Designing a minibinder for a Methanogenium universal stress protein

The target is a universal stress protein from Methanogenium, possibly a single domain of it: MFSIILVATDGSSESMGAVRAAAEEALRHNASLHTICVTNPGAVQSMFVSPQTDAINVNYELVTEFLAEEAKKALEEAEKEAESLGLSVTPHPVWGDPREEILRCAEEIGADCIFVGSTGKTGIEELLLGSVSSSVVTHARVNTMVIRVEEKE

The starting design is a 63-residue minibinder: MKQKVAYVFPLEKDRYLVPARKGNILIYPVIISKGNEEEIKKEAKELLKDIGIEADEVRFIKR

The site centres on the target strand from Thr144 to Val149, which pairs with the binder's fourth strand. Around it lie the target's helical residues Val137 to His139, the loop from Ala140 to Asn143, Gly123, Leu127 and Glu150. Met1, Phe2, Glu25, Arg28 and His29 of the target form a flank facing the binder's helix.

All structures and changes in binding here come from computation, not from experiment. Each variant carries one binder mutation and is compared with the parent, the best design up to that point.

1. Problem: What does Arg15Lys do in the binder's third strand? Solution: Predicted binding is about the same, and Arg15 stays. Lysine keeps arginine's hydrogen bonds to the backbone of target Val137, Thr138 and Ala140 but no longer rests against Thr138. Elsewhere, binder Pro19 reaches target Ile124, and binder Tyr28 bonds to the backbone of target Gly123. Either positive side chain seems to suit this helix end, where carbonyl oxygens typically need partners.

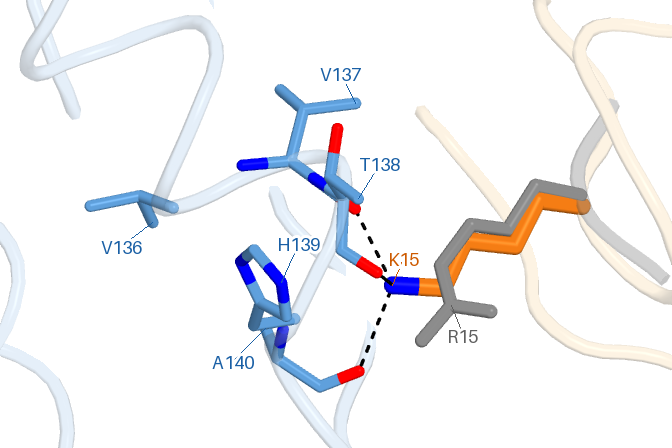
Arg15Lys beside target Val137, Thr138 and Ala140, with the old side chain in gray, the new one in orange and target residues in blue. In every panel, a dashed line is a polar contact in that particular model; a bond that most other predictions lack is treated as absent in the text.

2. Problem: How does Leu26Tyr, in the fourth strand, affect the interface? Solution: The variant performs on a par with the parent in silico and is set aside. Both residues form a backbone hydrogen bond with target Arg148 and lie against target Arg148 and Glu150, so the ring finds no new partner. Binder Asp50 also stops leaning on target His29.

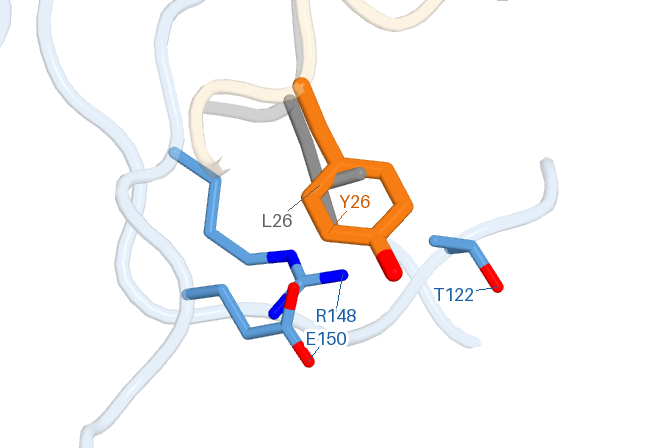
Leu26Tyr with target Arg148 and Glu150.

3. Problem: What follows from Glu12Met in the second strand? Solution: The modelled interface improves, and this variant becomes the parent. Glutamate has no steady contact with the target, whereas methionine settles against target Thr138. A flexible nonpolar chain is probably a better neighbour for threonine's methyl group than a carboxylate, which prefers to remain in water.

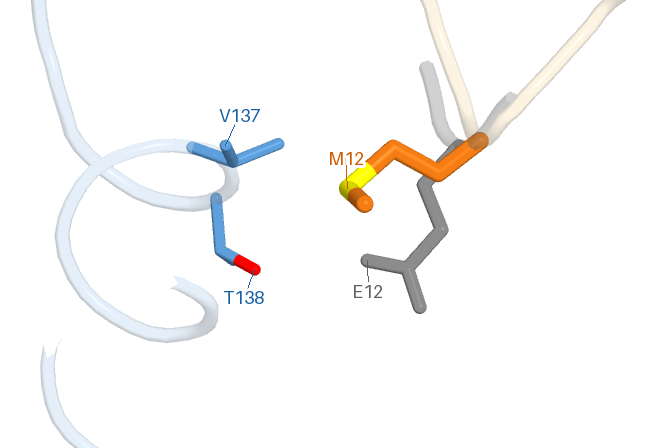
Glu12Met with target Val137 and Thr138.

4. Problem: Does Ile25Tyr, in the fourth strand, change anything? Solution: Predicted binding holds level, so Ile25 remains. Isoleucine only grazes target Ile147, Arg148 and Val149. Tyrosine sits against target Ala21 and Ile147 and hydrogen-bonds to target Glu24, while binder Ile27 gains contact with target Met145. These additions bring no clear benefit, perhaps because an exposed hydrogen bond merely replaces bonds to water.

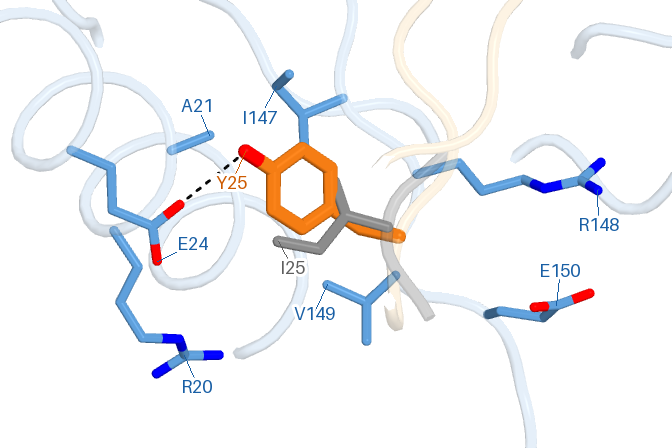
Ile25Tyr with target Ala21, Glu24 and Ile147.

5. Problem: What happens with Phe9Tyr in the second strand? Solution: It outperforms the parent in silico and is carried forward. Neither ring touches the target steadily, so the contacts do not explain the gain. The added hydroxyl might influence the binder's own structure, but that is conjecture.

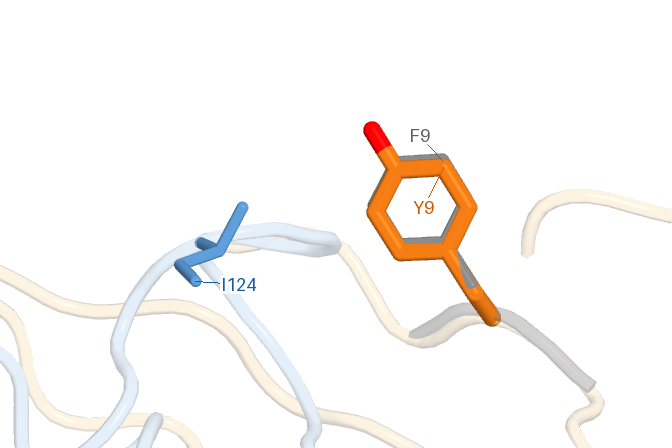
Phe9Tyr with target Ile124.

6. Problem: How does the fourth strand respond to Ile32Pro? Solution: The mutation is predicted to boost binding, and it joins the parent. Isoleucine lies against target Arg141 and Val142, with its backbone hydrogen-bonded to target Asn143. Proline gives up that bond but nestles against all three residues. Its compact, rigid ring plausibly fits this target loop well enough to outweigh the loss.

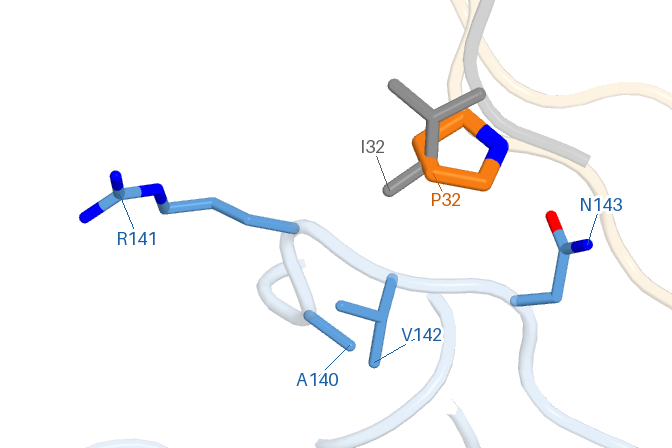
Ile32Pro with target Arg141, Val142 and Asn143.

7. Problem: What is the effect of Ile51Tyr in the binder's helix? Solution: The modelled interface deteriorates, and Ile51 is retained. Isoleucine touches target Phe2 and Glu25; tyrosine keeps Glu25 but trades Phe2 for Met145. Binder Tyr9 now meets target Ile124, while binder Tyr28 loses its side-chain contact with target Val146. The larger ring may shift the binder's seating, with effects well beyond the helix.

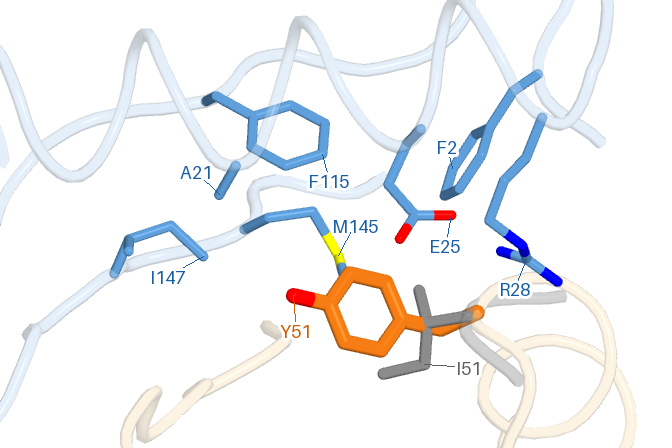
Ile51Tyr with target Phe2, Glu25 and Met145.

8. Problem: How does Ile25His fare in the fourth strand? Solution: This variant underperforms in silico and is dropped. Histidine presses against target Ile147 and Val149, which isoleucine only skims, but the side chain of binder Asn24 loses its hydrogen bond to the backbone of target Glu150. Since tyrosine is tolerated here, bulk alone is an unlikely cause. The polar imidazole may be a poor match for these nonpolar neighbours.

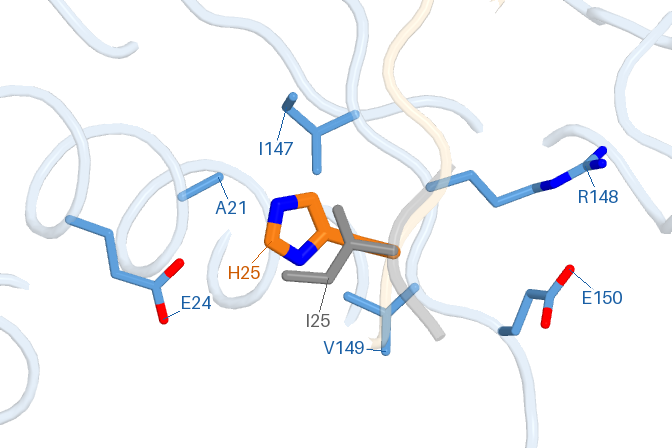
Ile25His with target Ile147 and Val149.

9. Problem: What comes of Leu26Ile, one residue further along? Solution: The prediction is essentially unchanged, and the parent keeps Leu26. Isoleucine preserves the backbone bond with target Arg148 and the contact with Glu150, while its side chain exchanges Arg148 for target Ile124. Binder Ile27 gains target Met145, and binder Tyr28 hydrogen-bonds to target Arg148. With leucine, tyrosine and isoleucine all comparable, the shared backbone pairing probably matters more than side-chain shape.

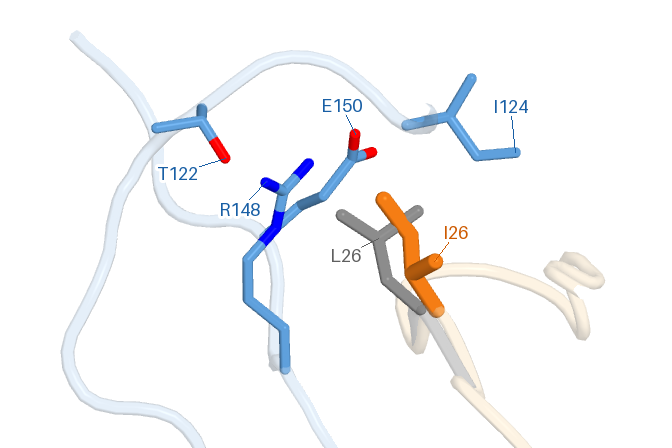
Leu26Ile with target Ile124, Arg148 and Glu150.

10. Problem: What does Asp50Glu do in the helix? Solution: It matches the parent in silico and is not adopted. Both acids hydrogen-bond to the backbone of target Met1. With glutamate, the binder backbone keeps its bond to target His29 but loses the one to target Arg28. The longer side chain rests on His29, and binder Leu47 touches target Phe2. These exchanges appear to cancel out.

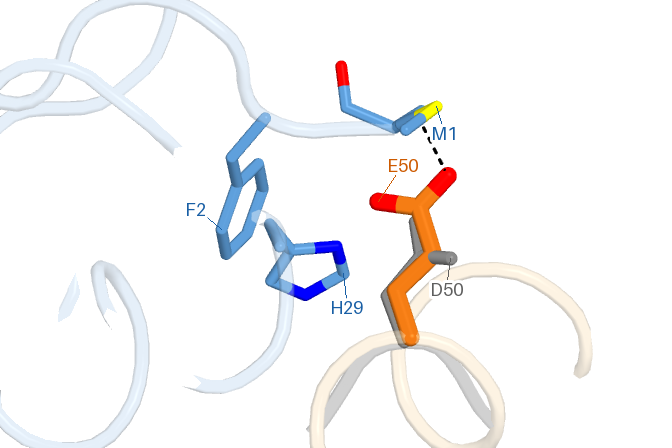
Asp50Glu with target Met1, Phe2 and His29.

11. Problem: Where does Ile25Leu leave the design? Solution: The modelled interface is neither better nor worse, so isoleucine stays. Leucine turns a glancing approach into contact with target Ala21 and Ile147. Tyrosine reaches the same pair with the same neutral result, suggesting that covering this patch adds little.

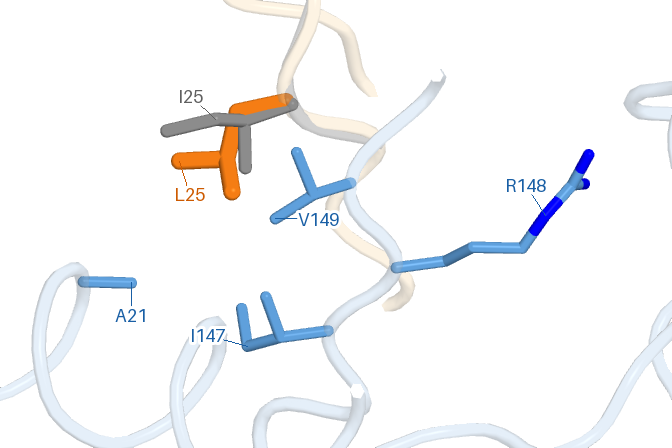
Ile25Leu with target Ala21 and Ile147.

12. Problem: What is the result of Gly52Pro, in the loop after the helix? Solution: The mutation is predicted to diminish binding and is discarded. Proline leans on target Arg28, which glycine hardly reaches. Binder Leu47 and Asp50 gain contact with target Phe2 and His29 respectively, but binder Ile51 leaves target Phe2 and Glu25 for Met145. Glycine can adopt backbone angles closed to proline, so the mutation may reshape the helix end and displace Ile51.

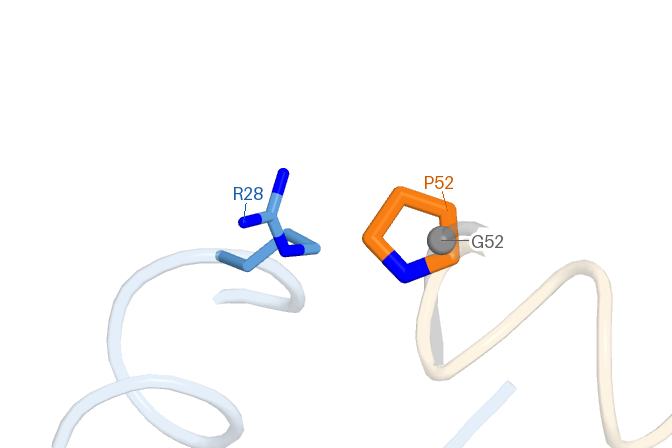
Gly52Pro with target Arg28.

13. Problem: How does Tyr28Val play out in the middle of the fourth strand? Solution: The variant underperforms the parent in silico, and Tyr28 is kept. Tyrosine hydrogen-bonds to the backbone of target Gly123 and Ile124 and lies against target Ile124, Leu127 and Val146. Valine retains only the Leu127 contact and the backbone pairing with Val146. Binder Leu47 gains target Phe2, but binder Leu17 loses target Leu127, and binder Asn24 and Leu26 lose side-chain interactions with target Glu150. Valine is presumably too short to fill this space, and it has no hydroxyl for the target loop.

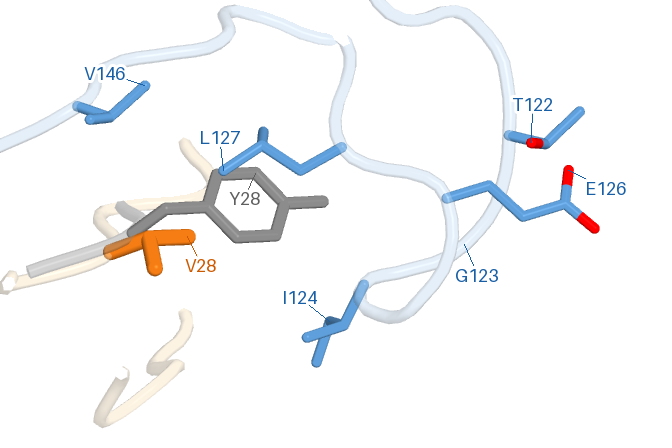
Tyr28Val with target Gly123, Ile124, Leu127 and Val146.

14. Problem: What happens when Met12Glu restores the starting residue? Solution: The modelled interface deteriorates, so methionine stays. The contact with target Thr138 disappears and glutamate again finds no steady partner, although binder Ile27 picks up target Met145. This mirrors the earlier result in a parent that now has Tyr9 and Pro32, strengthening the inference that covering Thr138 helps.

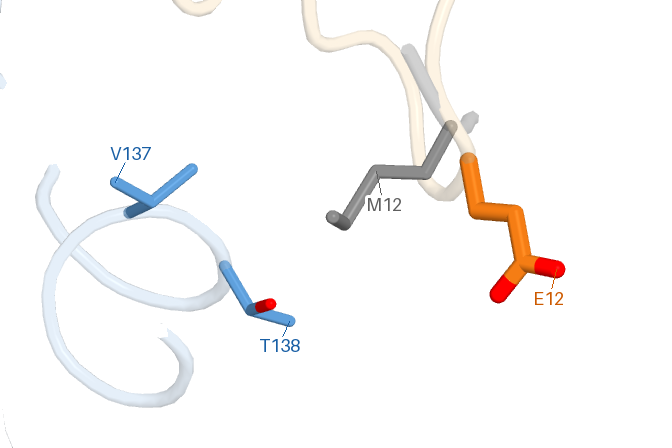
Met12Glu with target Val137 and Thr138.

15. Problem: Does Val30Ile make a difference in the fourth strand? Solution: No clear change in binding is predicted, and Val30 remains. Both residues touch target Val137 and pair through the backbone with target Thr144. Both are also nonpolar and beta-branched, well suited to a strand, and the extra carbon seems to be accommodated without reward.

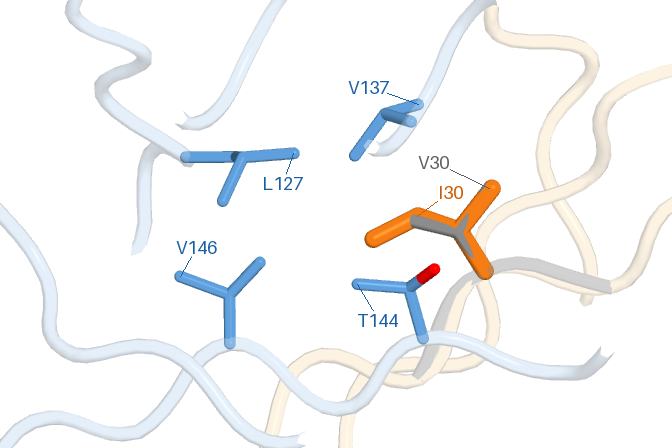
Val30Ile with target Val137 and Thr144.

16. Problem: How does Pro32Lys compare with the parent? Solution: It underperforms by a wide margin in silico, and Pro32 is retained. Lysine regains the backbone hydrogen bond to target Asn143, but of the target residues that cradle proline, its side chain touches only Arg141. It lacks the Val142 contact that isoleucine and proline share, and it brings a positive charge near Arg141. Poorer fit and charge repulsion may both contribute.

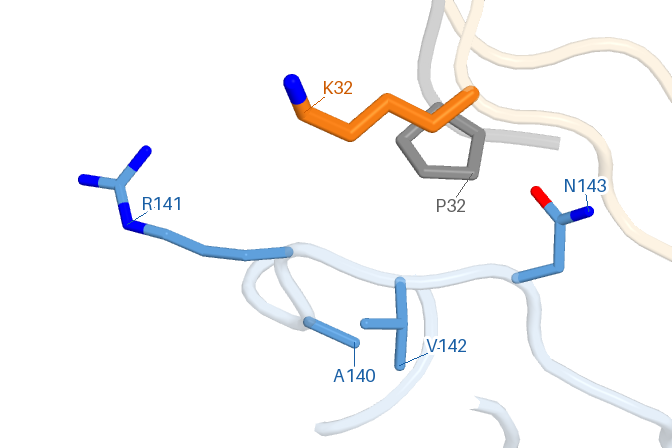
Pro32Lys with target Arg141, Val142 and Asn143.

17. Problem: What does Pro29Ile do within the fourth strand? Solution: Predicted binding rises, and the mutation is carried forward. Both residues lie against target Met145. Binder Ile27 now joins that contact, while binder Leu47 leaves it and binder Leu17 loses target Leu127. These shifts do not clearly explain the gain. Isoleucine favors strand geometry and supplies the amide hydrogen that proline lacks, so it may steady the strand that pairs with the target.

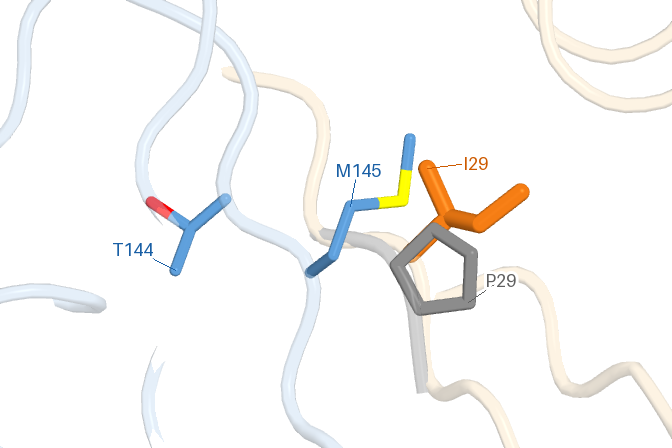
Pro29Ile with target Thr144 and Met145.

The best design overall carries Phe9Tyr+Glu12Met+Pro29Ile+Ile32Pro. It far outperforms the starting design in silico, and its interface is predicted with confidence.

Final sequence: MKQKVAYVYPLMKDRYLVPARKGNILIYIVIPSKGNEEEIKKEAKELLKDIGIEADEVRFIKR

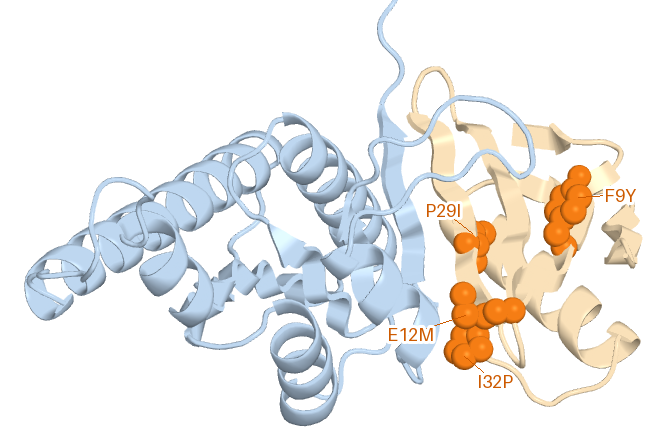
The final complex, with the target in pale blue, the binder in pale orange and side chains that differ from the start as orange spheres.

What does this target want from a binder? The predictions favor a strand that pairs with its own, with binder Asn24, Leu26, Tyr28 and Val30 bonding through the backbone to target Glu150, Arg148, Val146 and Thr144. Along that strand, they favor tyrosine at 28 to reach target Gly123 and Leu127, isoleucine at 29 beside Ile27 over target Met145, and proline at 32 against the target's Arg141 to Asn143 loop. Binder position 30 accepts valine or isoleucine, while 25 and 26 accept leucine, isoleucine or tyrosine.

Beyond that strand, the models favor methionine at binder position 12 against target Thr138 and, for unclear reasons, tyrosine at 9. Arginine or lysine serves at 15 and either acid at 50, each bonding to target backbone. Isoleucine at 51, followed by glycine, covers target Phe2 and Glu25. Salt bridges from binder Arg21 and Lys22 to target Glu150 and Glu25, respectively, appear in both the starting and final models but are untested by mutation.

The predictions disfavor glutamate at binder position 12, histidine at 25, valine at 28, proline at 29 or 52, tyrosine at 51 and, most strongly, lysine at 32.